# Designing a minibinder for ribosomal protein bS20

The target is small ribosomal subunit protein bS20 from the Terrabacteria group.

Target sequence: MPNIKSAIKRVEITRKRTIRNARLKSALRTTIRRFEEAMKAADRDEASLKLKKAVIAIDKAVTKGILHKNAASRKKSRLARRFNKLTG

Starting binder: GKAEERRTVRLAKRGVRTVKRIIRELKAATAPARTRRLIRQLLRAAAYTERLGNALLDMDGISRRVERIAFRALKVVVNAYGSVIDALRALP

Co-folded model of the target and the binder:
């Protein structure tokens, strides 16, 4: 049966993991939001730049274990389709 | 869409309510068994932050209002772990 000191350690480990994952997901969401903002502004050059950055961030999220590869592929495809509608 | 946004807001509110309840009950807890149960419940609350973060990543075109609500809830839950640690250290 864990004592109080052991319980504190378990909560600390969970806190650190939760903070890390939340920060990574927040940073990825911010990168995607910047692309969405460029799309809303109809700024093709900015949207192209932000799309490239979003693709890189999505791939890194898979490596870091916060996004499954299949989810990453679907997300990249959806972003690319949205960008292509702007250029049409 | 709107349905996804509503689900995200509900998830965020549920997570905040759960964590606030756990902190309140932990501060009132005197028995080790109740303290252990509350810690298990808090560790399960980490799943709420994972689900909320994933919902934010999955939504296209999320409104800034909903995004801010969700991130604020994430911060509340994360900060609650510090409060739980403080409460555990204050036990006799």
């Amino acid at each position: 049966m864990p004592n109080i000191k052991s319980a504190i350690k378990r909560v600390e480990i969970t806190r650190k993991r939760t903070i890390r994952n939340a920060r990574l997901k927040s940073a990825l969401r911010t990168t995607i939001r910047r692309f969405e903002e460029a799309m809303k502004a109809a700024d093709r050059d900015e949207a192209s730049l932000k799309l490239k950055k979003a693709v890189i961030a999505i791939d890194k999220a898979v490596t870091k274990g916060i996004l499954h590869k299949n989810a990453a592929s679907r997300k990249k495809s959806r972003l690319a389709r949205r960008f292509n509608k702007l250029t049409g | 869409g709107k349905a996804e946004e509503r689900r995200t807001v509900r998830l965020a509110k549920r997570g905040v309510r759960t964590v606030k309840r756990i902190i309140r009950e932990l501060k009132a807890a005197t028995a080790p068994a109740r303290t252990r149960r509350l810690i298990r419940q808090l560790l399960r609350a980490a799943a709420y932050t994972e689900r909320l973060g994933n919902a934010l990543l999955d939504m296209d075109g999320i409104s800034r209002r909903v995004e801010r609500i969700a991130f604020r809830a994430l911060k509340v839950v994360v900060n609650a772990y510090g409060s739980v640690i403080d409460a555990l250290r204050a036990l006799p």

Every structure and binding effect described here is a computational prediction, not a measurement.

## The binder's loop and the end of helix 2

Round 1 tries G61E+R72K. G61, in the loop between binder helices 2 and 3, makes a backbone hydrogen bond to target E36, while R72 in helix 3 has no lasting target contact. The pair is predicted to stabilize the complex and becomes the working design. E61 only grazes target R82, and K72 stays clear. An extra negative charge may suit this basic target, but neither mutation is tested alone.

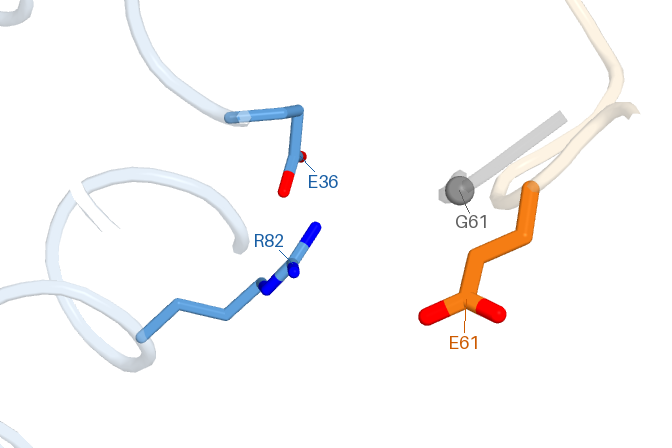
G61E with target E36 and R82, showing the old side chain in gray, the new one in orange and target residues in blue. Only one of the repeated predictions is pictured each time, with dashes for its possible hydrogen bonds; the text counts only contacts that most of the models share.

Round 2 is N54F+V78A. N54 in helix 2 hydrogen-bonds to target K25, and V78 in helix 3 rests on target I19. The calculation disfavors the pair. F54 lies against target I66, L67 and H68, A78 touches target T18 and I19, and binder T49 leaves target T18. The new packing may not repay the lost hydrogen bond and smaller side chain at 78.

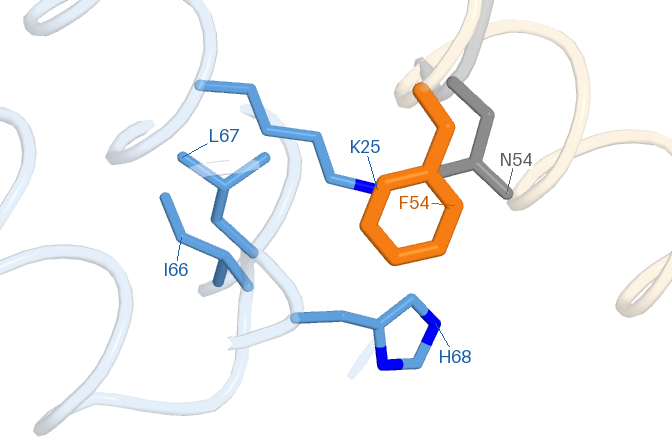
N54F with target K25, I66, L67 and H68.

## Helix 3 and the target's N-terminus

Round 3 makes E67P+F71V in helix 3, where E67 forms salt bridges with target R29 and R33, and F71 lies on target S26 and R29. This is predicted to destabilize the complex severely. No reliable binding arrangement emerges. Proline removes the charge and tends to disrupt helices, while valine offers less surface than phenylalanine, so either could be responsible.

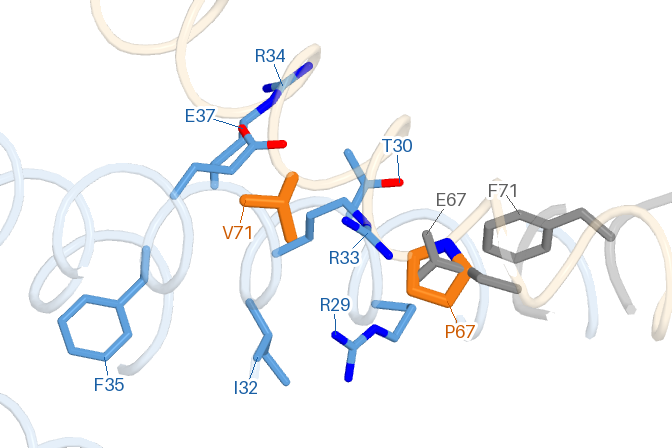
E67P+F71V laid onto the working design's pose, with target residues including R29 and R33.

Round 4 tests L88F, near the end of helix 3, where the leucine sits against target I8. The calculation strongly disfavors it. Again the binder cannot be placed with confidence. Both residues are hydrophobic, so the ring's size or shape is the likely problem.

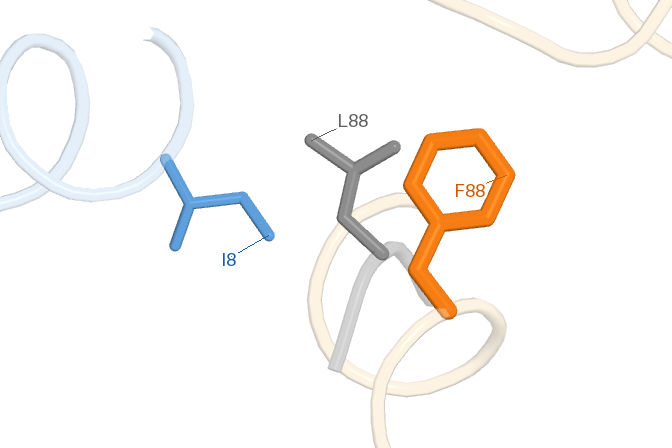
L88F laid onto the working design's pose, beside target I8.

In round 5, R36I replaces a helix 2 arginine that touches target P2. Predicted stability is essentially unchanged, and the working design keeps R36. I36 contacts target P2 and I4, suggesting that this edge of the interface accepts either a charged or a hydrophobic side chain.

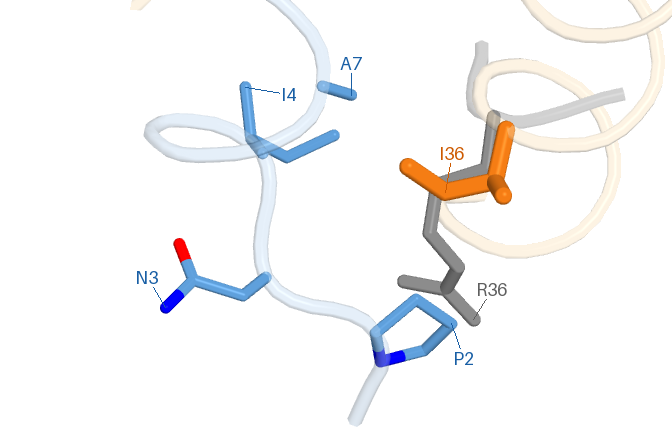
R36I with target P2, N3, I4 and A7.

Round 6 uses E67D to shorten the acid that pairs with target R29 and R33. It is predicted to destabilize the complex. Both salt bridges survive, but binder F71 loses its contacts with target S26 and R29, even as helix 3 gains some farther along. The shorter side chain may reach its partners only at the expense of nearby packing.

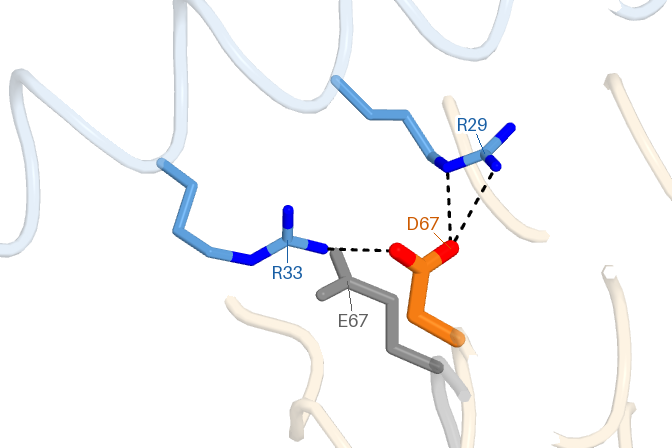
E67D with target R29 and R33.

## Hydrophobic packing and its polar neighbors

Round 7 introduces L43F+V78L. L43 in helix 2 covers target R10, V11 and T14, and V78 touches target I19. The combination is disfavored by the calculation. F43 keeps the same partners and L78 adds target T18 and A22, but binder L57 loses target R29 and binder Y81 loses target T14. The added bulk may hold neighboring side chains away from the target.

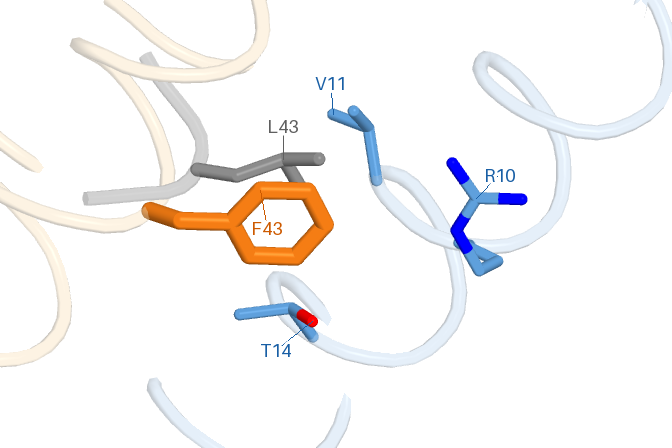
L43F with target R10, V11 and T14.

Round 8 combines N54V+I85L, changing the hydrogen-bond partner of target K25 and a helix 3 residue lying on target V11, E12 and R15. The prediction is a less stable complex. V54 hardly reaches K25, L85 trades R15 for target I8, and binder L57 again comes off target R29. Valine's inability to form a side-chain hydrogen bond is one plausible cause, though the change at 85 may contribute.

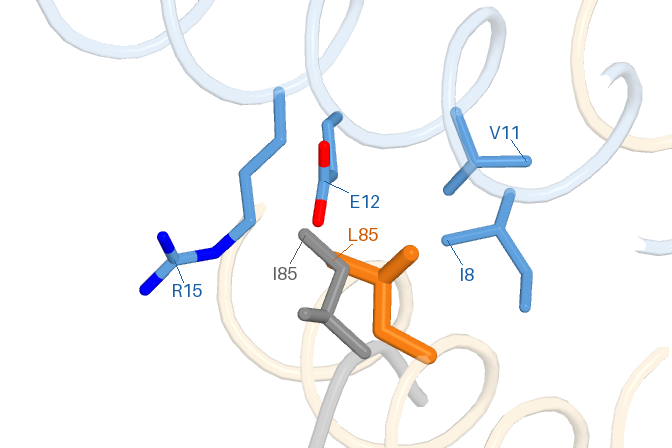
I85L with target I8, V11, E12 and R15.

Round 9 tries D60T+L88F. D60 in the loop forms a salt bridge with target R78, and L88 contacts target I8. The pair is strongly disfavored. T60 merely brushes target R29, E36, R78 and R82, while F88 still meets I8. Losing the salt bridge may hurt, but L88F alone already carries a large predicted penalty, so the cost of D60T is unknown.

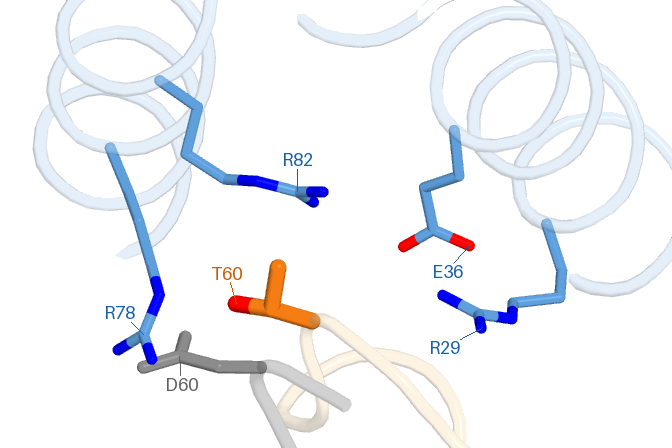
D60T with target R29, E36, R78 and R82.

Round 10 changes only the asparagine bonded to target K25, with N54S. The calculation disfavors it. S54 scarcely touches the lysine, and binder L57 loses target R29, although the loop region picks up contacts with target R78 and R82. Serine is probably too short to keep the hydrogen bond, which seems useful in this pose.

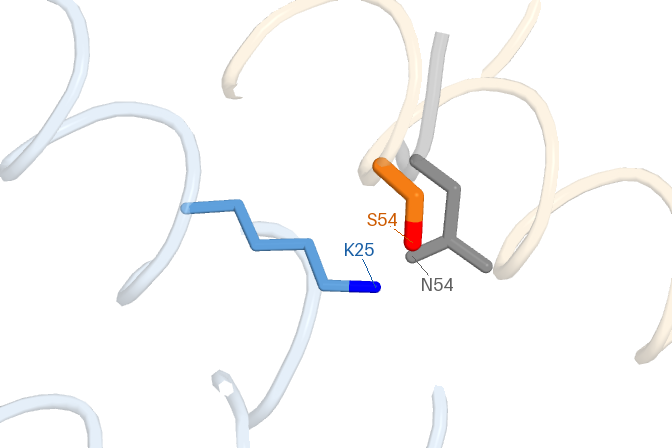
N54S with target K25.

## Helix 2 and the surface around target R29

Round 11 tests A46I in helix 2, where the alanine lightly touches target T14, R17 and T18. It is predicted to stabilize the complex and joins the working design. Yet I46 makes no persistent target contact. The binder shifts instead: its E50 now touches and hydrogen-bonds to target T18, and the backbone of its L57 bonds to target R29. Binder L43 leaves target V11 and T14, and binder T49 leaves target T18. The benefit seems to come from this repositioning, though the contacts do not explain how isoleucine causes it.

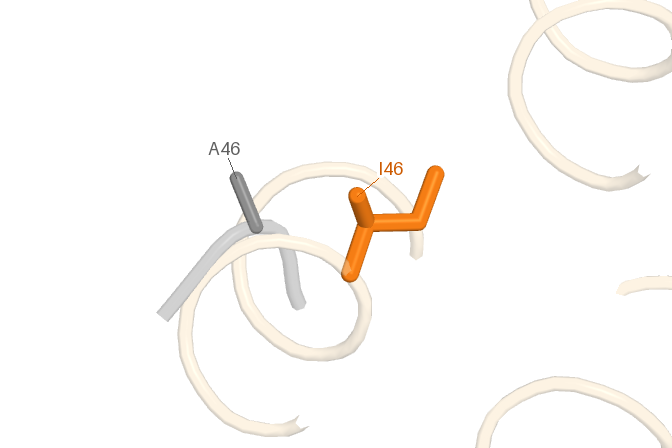
A46I, with the A46 binder laid onto the I46 variant's pose and no target residue close enough to draw.

Round 12 makes I62H at a loop residue resting on target R29. The complex is predicted to be less stable. H62 still touches R29, but the backbone bond from binder L57 to R29 disappears, as does a salt bridge between binder D60 and target K75. Isoleucine may be better at holding the loop in position for these interactions.

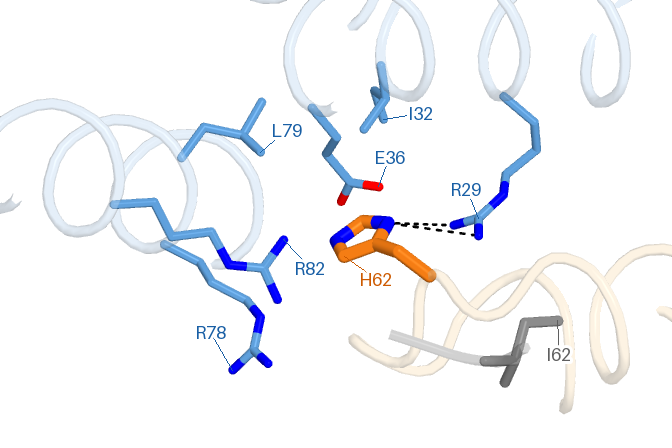
I62H with nearby target residues including R29, R78 and R82.

Round 13 is F71M+G82A, both in helix 3. F71 now lies on target A22 and S26, and G82 has no regular target contact. The calculation disfavors the pair. M71 keeps both partners, A82 grazes target R15, and the loop gains backbone bonds to target R29. These contacts do not explain the result, although a flexible methionine may pack less firmly than a ring.

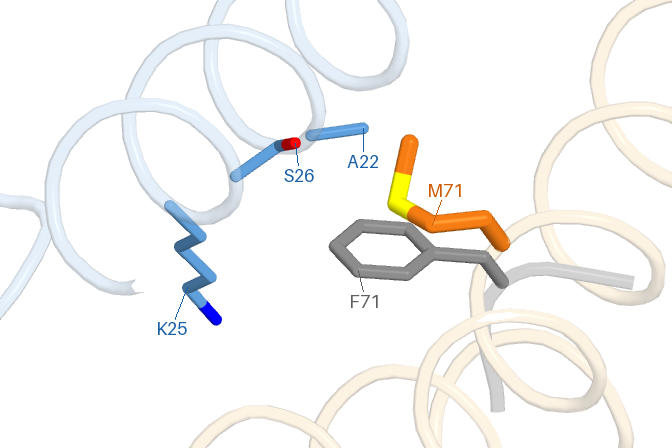
F71M with target A22, K25 and S26.

Round 14 applies L57N+L88I. L57 in helix 2 leans on target K25 and bonds to target R29 through its backbone, while L88 covers target A7 and I8. The predicted destabilization is large. N57 keeps its contacts and adds a hydrogen bond to R29, but I88 moves to target I4. Binder N54, F71 and V84 lose target K25, S26 and V11, respectively. Position 88 again looks sensitive to shape, but burying a polar residue at 57 could also be costly.

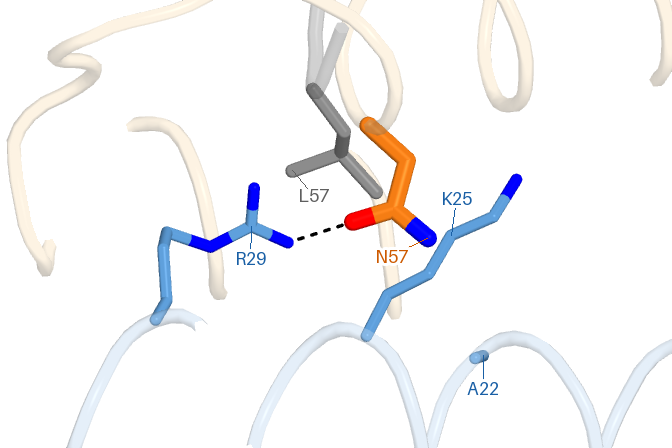
L57N with target A22, K25 and R29.

Round 15 tries R40K+N54F in helix 2. R40 has no sustained target contact, and N54 hydrogen-bonds to target K25. The calculation is about neutral, so the working design stays as it is. K40 remains clear, while F54 settles on target T18, N21, A22 and K25, a different site from round 2. Packing may replace the hydrogen bond here, but both the background and the accompanying mutation differ from that round.

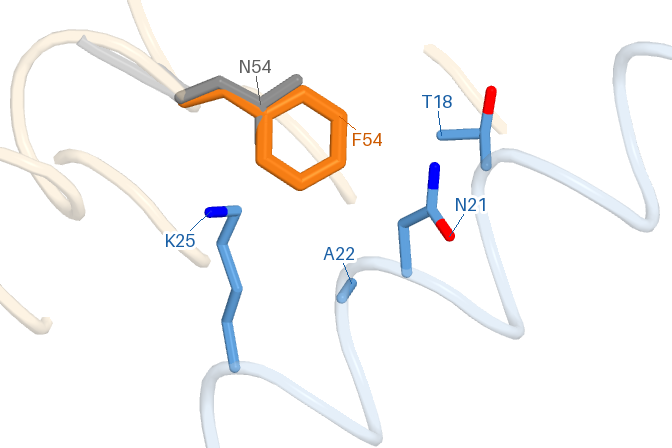
N54F with target T18, N21, A22 and K25.

Round 16 makes E61K+E67M. E61 now forms salt bridges with target R78 and R82, and E67 with target R29 and R33. The pair is predicted to destabilize the complex. K61 puts a positive charge near R82, and M67 touches R29 without pairing with its charge. Lost charge complementarity is the likely reason, though the two mutations cannot be separated.

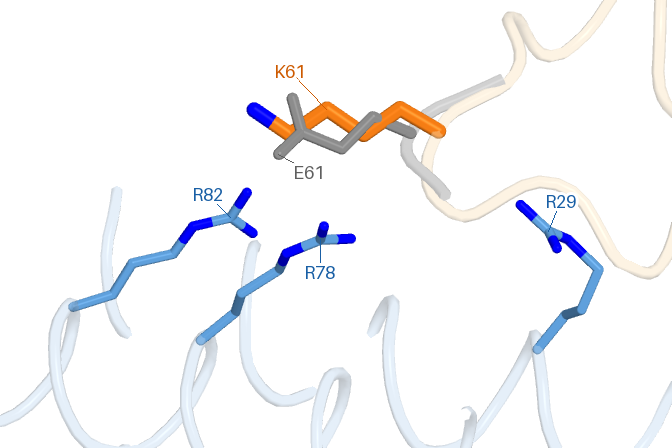
E61K with target R29, R78 and R82.

## The whole interface

The best design comes from round 11 and carries A46I+G61E+R72K. The calculation strongly favors it over the start and models its interface with confidence.

Final binder: GKAEERRTVRLAKRGVRTVKRIIRELKAATAPARTRRLIRQLLRAIAYTERLGNALLDMDEISRRVERIAFKALKVVVNAYGSVIDALRALP

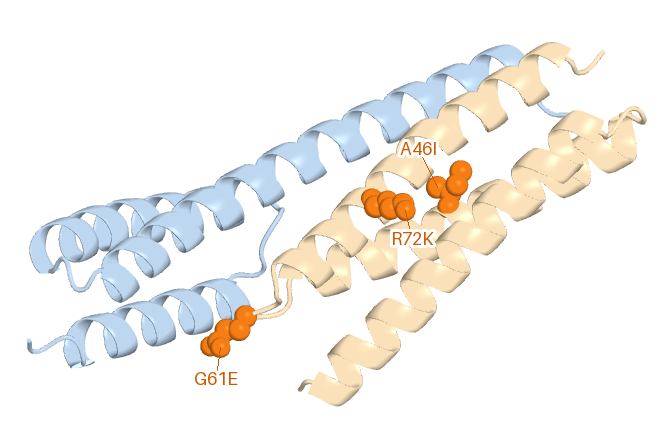
The final complex, with the target in pale blue, the binder in pale orange and side chains that differ from the start as orange spheres.

The predictions favor acidic side chains facing the target's basic surface. Binder D58 pairs with target K25, D60 with K75 and R78, E61 with R78 and R82, and E67 with R29 and R33. Length matters as well as charge at 67, where glutamate is preferred to aspartate.

They also favor closely fitted hydrophobic residues along helix 3. Binder F71 covers target A22 and S26, while binder V78, Y81, V84, I85 and L88 follow the target helix from I19 back to A7. Binder L57 and I62 rest on target K25 and R29, and isoleucine at 46 appears to help indirectly, with binder E50 bonding to target T18. Asparagine suits position 54, though phenylalanine can be tolerated in some contexts, and position 36 looks permissive.

The clearest mutation to avoid is phenylalanine at 88, followed by aspartate at 67, serine at 54 and histidine at 62. Proline in helix 3, lysine at 61 and added bulk at 43 and 78 are also suspect, although each is tested only in a pair.